Interviewer: Which surface of the target does the binder cover?

Designer: Mostly the face and edge of a beta sheet in a cupin domain protein from Actinomycetes. One binder strand pairs with the edge, and two helices lie across the face. Every structure here, like every gain, loss or tie, is a computed estimate rather than a measurement.

Interviewer: The target's sequence is: MTTWVLSGDDGRNGLTVARIRVVRPASRRPEDQRVHPGRDWFTVLSGTIELLLGEREVLVHEGEAASFSTMTPHAFGARGGPAEVIAVFDPDGERNHVDA

The 93-residue minibinder starts as: GEDVVIFPMSPEEMAELKREARKIFKEHGFDSDEKVVENIEDMVLMLAFFIKAAKSGKLDEDDVDKLLGAFKDMLEDMDKELFDELMDLVRKR

Predicted complex (target, then binder):
């Protein structure tokens, strides 16, 4: 997973905006799902994202956008090949999405 | 649950929005770096998705306001008139 942060260093004045290229499937292990305060927003530019929310799986296809609470255990990955998204997330989400 | 919301946009609507946004970028002098233009086009598209979601009642208006704030912080510092025109474009749909 490769992340290009589009917002400045000033994430404390607002959310982080990033372009993210996702190449691996989401981990199916429940212990790999994360929980943190906030909300994520993303738009799928190409490919398909699989979003795991606990035991649920939500597919978000090219030309769709999704938003979800990050207080729900979550993981995401690409399905059927690389995917690319624009995402917006809280500072806690920044630590989870930028370092991955 | 209701904590997940998905919104589609037709390829035709997406293409039209990108074309109109690029016209606005050119009017404000932002047409010289293709990567910058592409990133802003994609952010405008994202904003349009979530404004549509808010209008449909499927997304909390407070969450949309946070998203708008993030884009405002980025775009208004660059050019206030650019941000205003992009918002007009997005809200008219």

Each step makes swaps in the best binder so far, the template. First come V to H at position 4, M to H at 9 and M to H at 74. Is tighter binding predicted?

Designer: V4 touches the target's L53 and F68, M9 hydrogen-bonds to its G63, and M74 meets its L6, S7 and V17. No, weaker binding is predicted. H4 and H9 preserve their contacts, but H74 leaves target V17, so a lost hydrophobic contact may contribute.

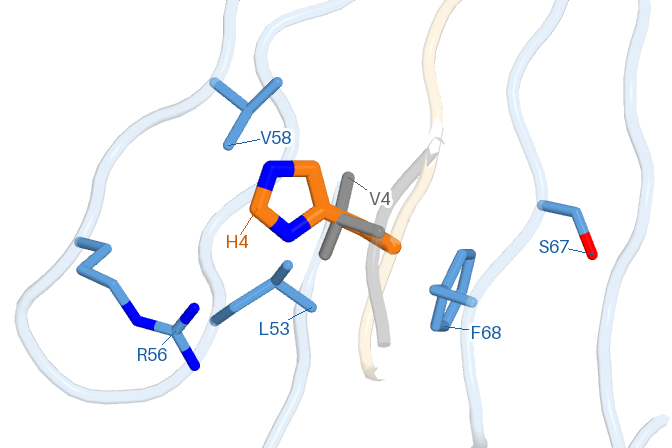
V to H at position 4 near target L53, V58 and F68, with the old side chain gray, the new one orange and target residues blue. These views use one predicted model apiece and draw its polar contacts as dashes; the description keeps to bonds found in a majority of the models.

Interviewer: With F to S at position 7 and N to D at 39, should we expect improvement?

Designer: F7 pairs its backbone with target A65, and N39 touches target L6. Expect no meaningful change. D39 gains a salt bridge to target R19 while the strand pairing rearranges and loses bonds, perhaps canceling out. The template stays.

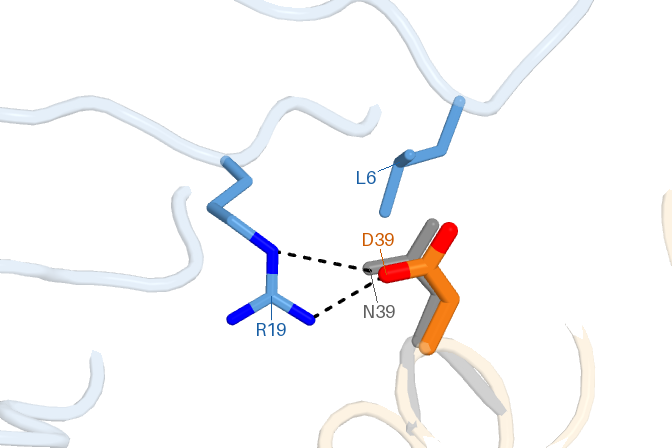
N to D at position 39, with target L6 and R19.

Interviewer: How is binding affected by P to E at position 8, M to G at 46 and F to Y at 50?

Designer: P8 grazes target E64, M46 spans the sheet from target W41 to V88, and F50 meets target W41, A65 and A66. Negatively, by prediction. Glycine gives up that broad coverage and E8 puts like charges together; either could hurt.

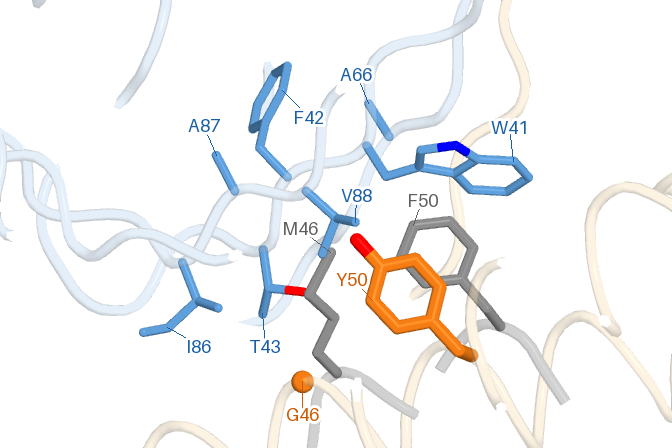
F to Y at position 50 and M to G at 46, with target W41, T43 and V88.

Interviewer: Does M to W at position 9, with L to K at 67, tighten binding?

Designer: M9 bonds to target G63, and L67 sits against target W41 and V88. No, the modelled binding is weaker. W9 keeps the backbone bond. K67 reaches target D90 but leaves V88, and a salt bridge may poorly replace that nonpolar contact.

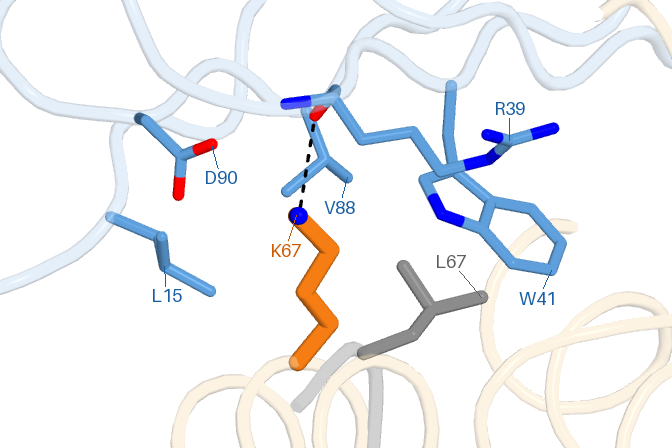
L to K at position 67, with target W41, V88 and D90.

Interviewer: Should D to L at position 3, with F to Y at 50, improve things?

Designer: D3 has a salt bridge to target R56 and hydrogen bonds to its S69 and T72; F50 lies against its W41, A65 and A66. Expect a decline. L3 trades that polar network for target L53 and V58, a plausible cost, though Y50 also changes things by bonding to the target's backbone.

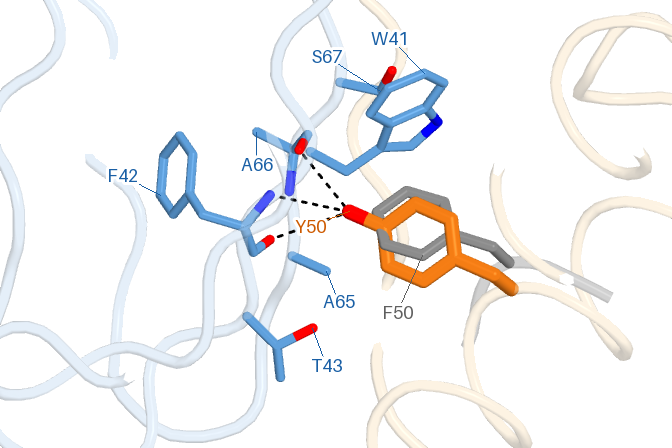
F to Y at position 50, with target W41, F42 and A66.

Interviewer: What do D to A at position 3, P to N at 8 and D to K at 73 do?

Designer: D3 holds that polar network, while P8 and D73 only brush target E64 and N13, respectively. The predicted effect is negative. A3 finds a backbone bond to target R39 but drops the original network, which is my main suspect.

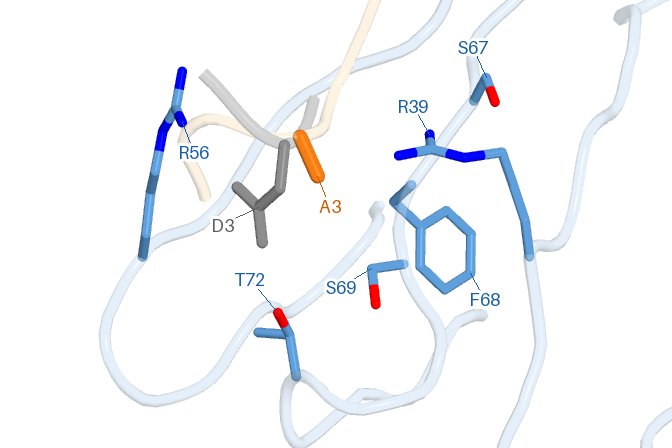
D to A at position 3, with target R39, R56, S69 and T72.

Interviewer: Does F to Y at position 50 alone bind more tightly than the template?

Designer: F50 meets target W41, A65 and A66. No, less tightly, the prediction says. Y50 hydrogen-bonds to the backbone of target F42 and A66, but the binder's F71 loses target V17 and V88. The hydroxyl may cost more to bury than it repays, or shift the helices.

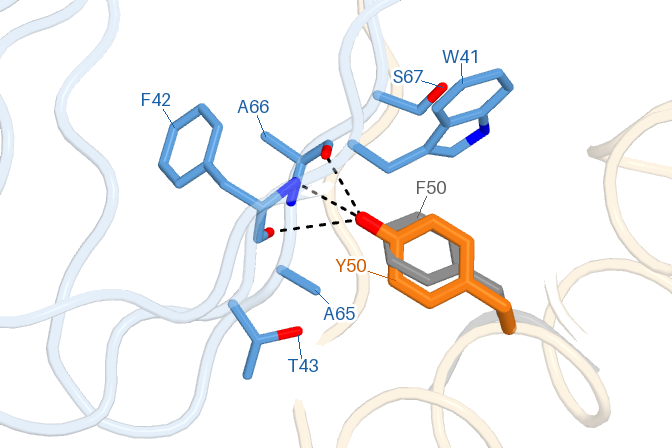
F to Y at position 50, with target W41, F42, A65 and A66.

Interviewer: If we introduce D to A at position 42, should the binder improve?

Designer: D42 forms a salt bridge with target R19 and presses against its L45 and I86. Yes, expect a large improvement. A42 keeps I86, and the binder's E38 takes over the bridge. Stripping water from a charge is costly, so alanine probably suits this hydrophobic spot better. This becomes the template.

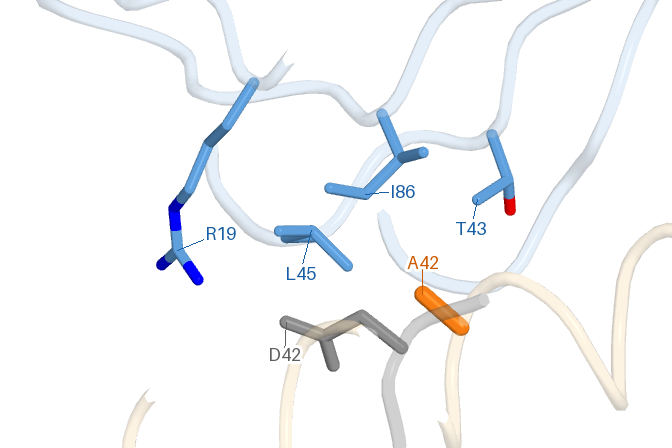
D to A at position 42, with target R19, L45 and I86.

Interviewer: How about D to E at position 63 with L to V at 67?

Designer: D63 touches target W41 and pairs with its R39; L67 spans its W41 and V88. Predicted binding falls sharply. E63 loses R39 and the shorter V67 loses W41, which suggests that length matters even when the chemistry is conserved.

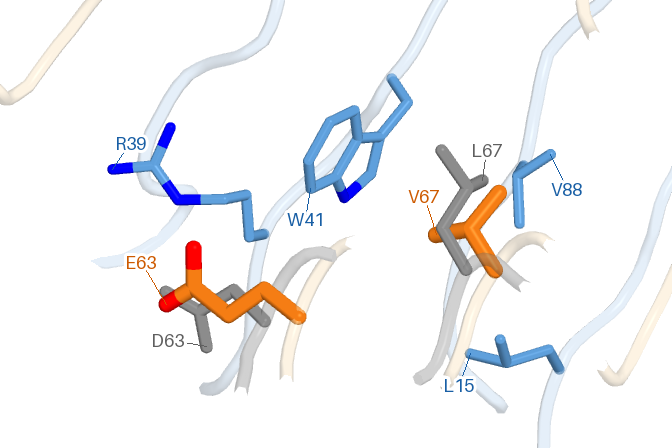
L to V at position 67 and D to E at 63, with target R39, W41 and V88.

Interviewer: Is binding tighter with K to M at position 66?

Designer: K66 touches target L15, bonds to N13 through a backbone contact and forms a salt bridge with target D90. No, it is modelled as weaker. Methionine keeps only L15, so the polar links probably help here.

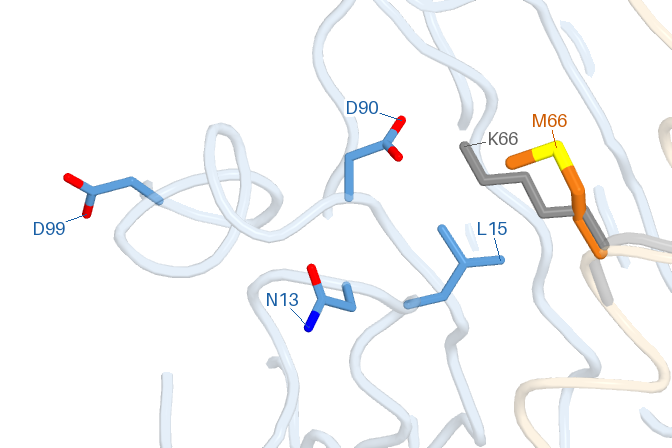
K to M at position 66, with target N13, L15 and D90.

Interviewer: Should we expect a gain from E to K at position 38, G to R at 69 and D to E at 73?

Designer: E38 pairs with target R19, G69 skims its N13, and D73 touches its R12. No, expect a steep decline. Contacts at 69 and 73 change little, but K38 sets a positive charge beside R19, so repulsion is the likeliest cause.

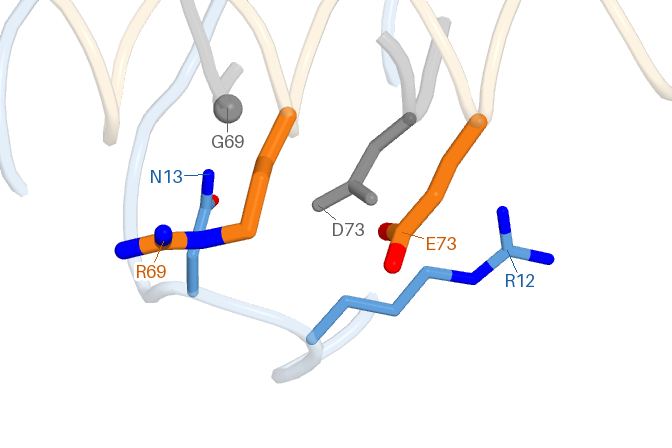
D to E at position 73 and G to R at 69, with target R12 and N13.

Interviewer: What happens with M to F at position 43, F to Y at 50 and D to E at 73?

Designer: M43 grazes target V17 and I86, F50 covers its W41 and A65 through S67, and D73 touches its R12. Computed binding suffers badly. F43 gains V17, but Y50 loses nonpolar contacts, E73 approaches the like-charged target D10, and binder E38 loses its bridge. The blame can't be divided.

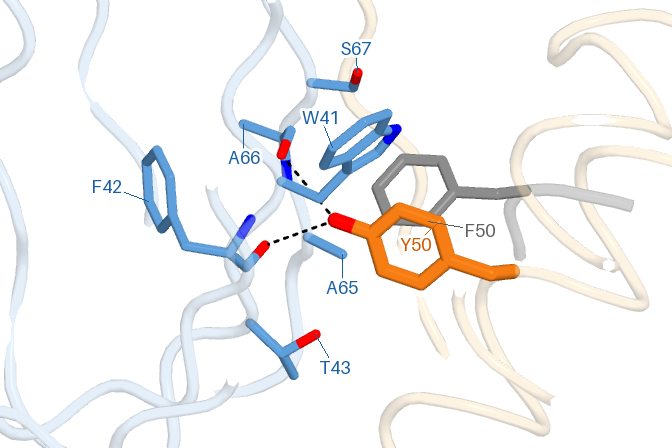
F to Y at position 50, with target W41, F42 and A66.

Interviewer: Do V to Y at position 4 and F to V at 7 give a tighter binder?

Designer: V4 now touches just target L53, and F7 pairs with the backbone of target A65. Yes, tighter binding is predicted, and both swaps enter the template. Y4 covers target L53, V58 and F68, while V7 preserves the pairing. The broad ring may help, as may valine's preference for strands, but neither is isolated.

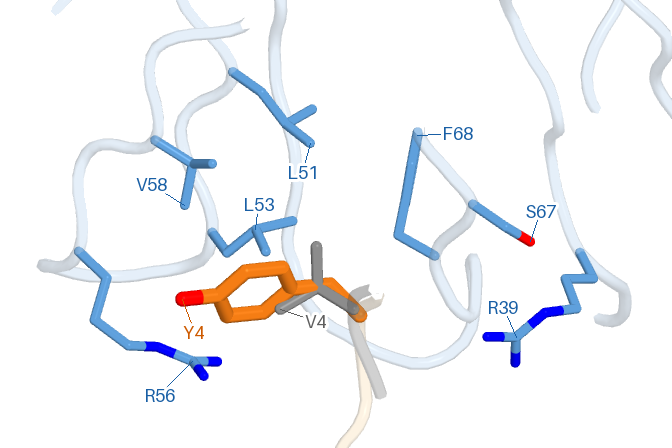
V to Y at position 4, with target L53, V58 and F68.

Interviewer: Would D to G at position 3 and M to I at 74 be an improvement?

Designer: D3 links to target R56, S69 and T72, and M74 touches its L6 and V17. No, expect a large decline. I74 trades target L6 for S7, and G3 makes only glancing contact. Losing the polar network again seems costly.

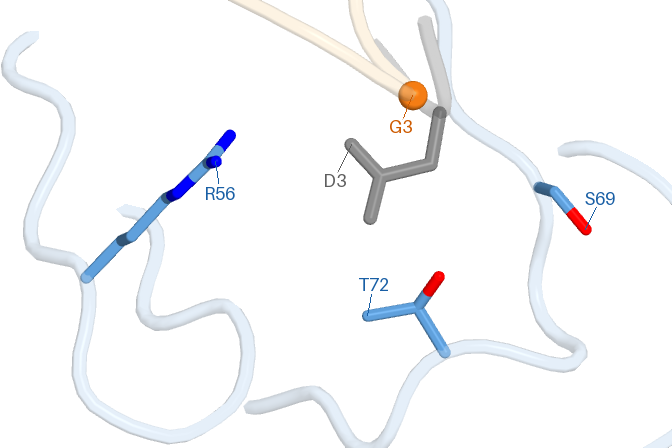
D to G at position 3, with target R56, S69 and T72.

Interviewer: How does binding respond to N to D at position 39, D to E at 63 and L to V at 67?

Designer: N39 touches target L6 and I86 and hydrogen-bonds to its R19. D63 meets target R39 and W41, and L67 meets target W41 and V88. Negatively, in the model. D39 and E63 both form salt bridges, but they and V67 each shed a hydrophobic partner, which may outweigh the gain.

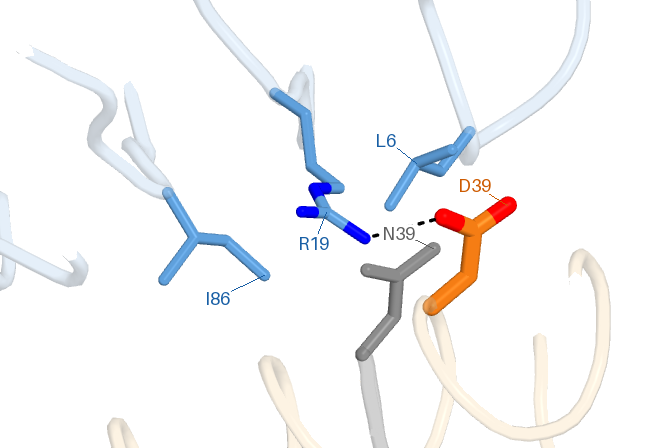
N to D at position 39, with target L6, R19 and I86.

Interviewer: And N to D at position 39, D to K at 63 and D to E at 73: any tighter?

Designer: N39 and D63 have the contacts just described, and D73 has no lasting partner. No, predicted binding is far weaker. D39 pairs with target R19 but leaves its L6 and I86. K63 loses target R39, plausibly because both are positive.

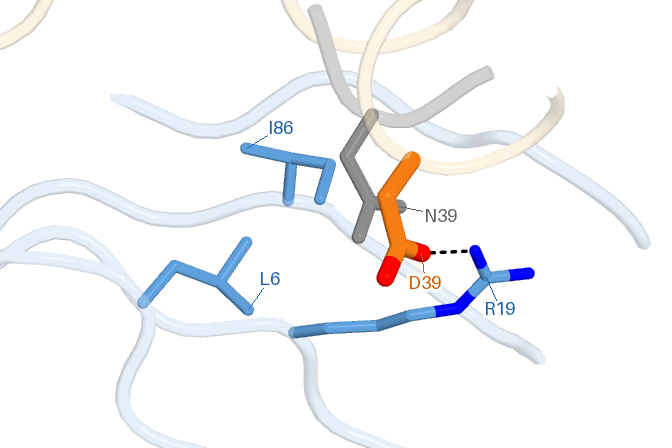
N to D at position 39, beside target L6, R19 and I86.

Interviewer: Should we expect better from Y to R at position 4, P to G at 8 and M to V at 74?

Designer: Y4 covers target L53, V58 and F68, P8 brushes its G63 and E64, and M74 meets its L6 and V17. Expect a big decline. R4 leaves F68 and approaches the positive target R56, whose bridge to binder D3 disappears. That repulsion may contribute, along with V74 losing target L6.

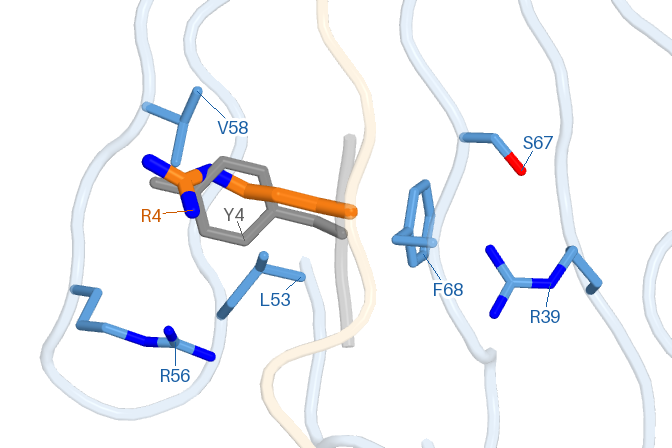
Y to R at position 4, with target L53, R56 and F68.

Interviewer: What is the effect of F to I at position 50 with L to A at 67?

Designer: Both original residues touch target W41; F50 also reaches its A65 through S67, and L67 its V88. The computed effect is negative. The smaller replacements keep only W41, probably leaving the sheet underfilled.

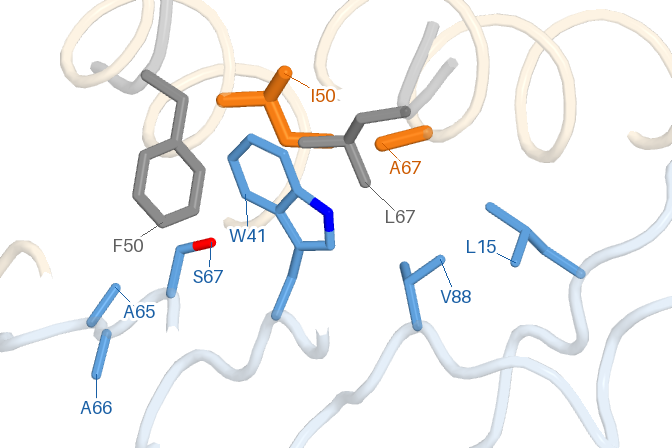
F to I at position 50 and L to A at 67, with target W41, A65 and V88.

Interviewer: Does binding tighten with I to V at position 6, E to H at 76 and K to L at 80?

Designer: I6 touches target V58, E64 and A66, while E76 and K80 have no consistent partner. Yes, tighter binding is predicted, and all three are kept. V6 retains only E64, and H76 and L80 still make no lasting contact, so the contacts don't explain the gain.

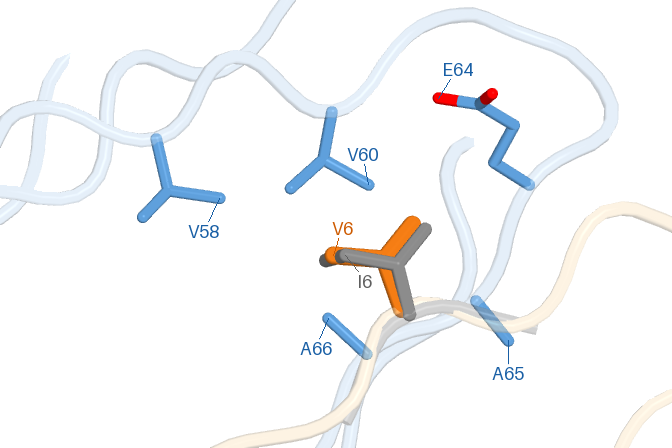
I to V at position 6, with target V58, E64 and A66.

Interviewer: Which design comes out best overall?

Designer: That one, predicted to bind far better than the start, with a confidently modelled interface. It carries V to Y at position 4, I to V at 6, F to V at 7, D to A at 42, E to H at 76 and K to L at 80.

Its sequence is: GEDYVVVPMSPEEMAELKREARKIFKEHGFDSDEKVVENIEAMVLMLAFFIKAAKSGKLDEDDVDKLLGAFKDMLHDMDLELFDELMDLVRKR

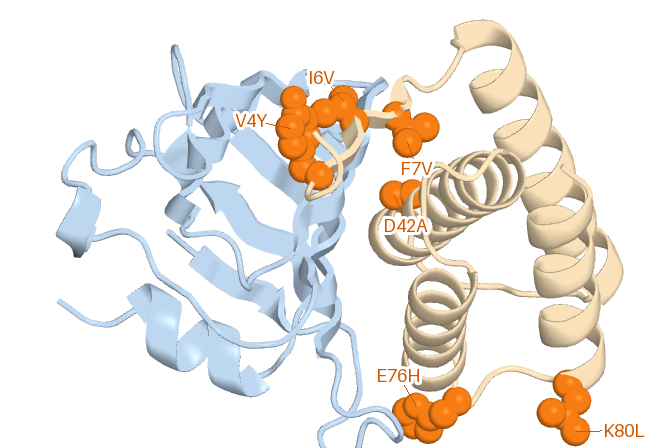
The whole final complex, with the target pale blue, the binder pale orange and side chains that differ from the start as orange spheres.

Interviewer: So what does this target want from a binder?

Designer: The predictions favor a strand whose backbone pairs with target G63, A65, S67 and S69, with aspartate at binder position 3 facing target R56 and tyrosine at 4 over the nonpolar patch. On the helices, they favor substantial hydrophobic side chains, M46, F50, L67 and M74, covering target W41, V88, V17 and their neighbors. Position 42 does better with alanine than aspartate, the clearest single-swap gain. Around that core, they favor N39, an acid at 38, aspartate at 63 and lysine at 66.

They disfavor a hydroxyl at 50, smaller side chains at 46, 50 or 67, and positive charges near the target's R19, R39 or R56, although only the first is tested alone. An added salt bridge or hydrogen bond brings no predicted gain here when it comes at the expense of hydrophobic contact.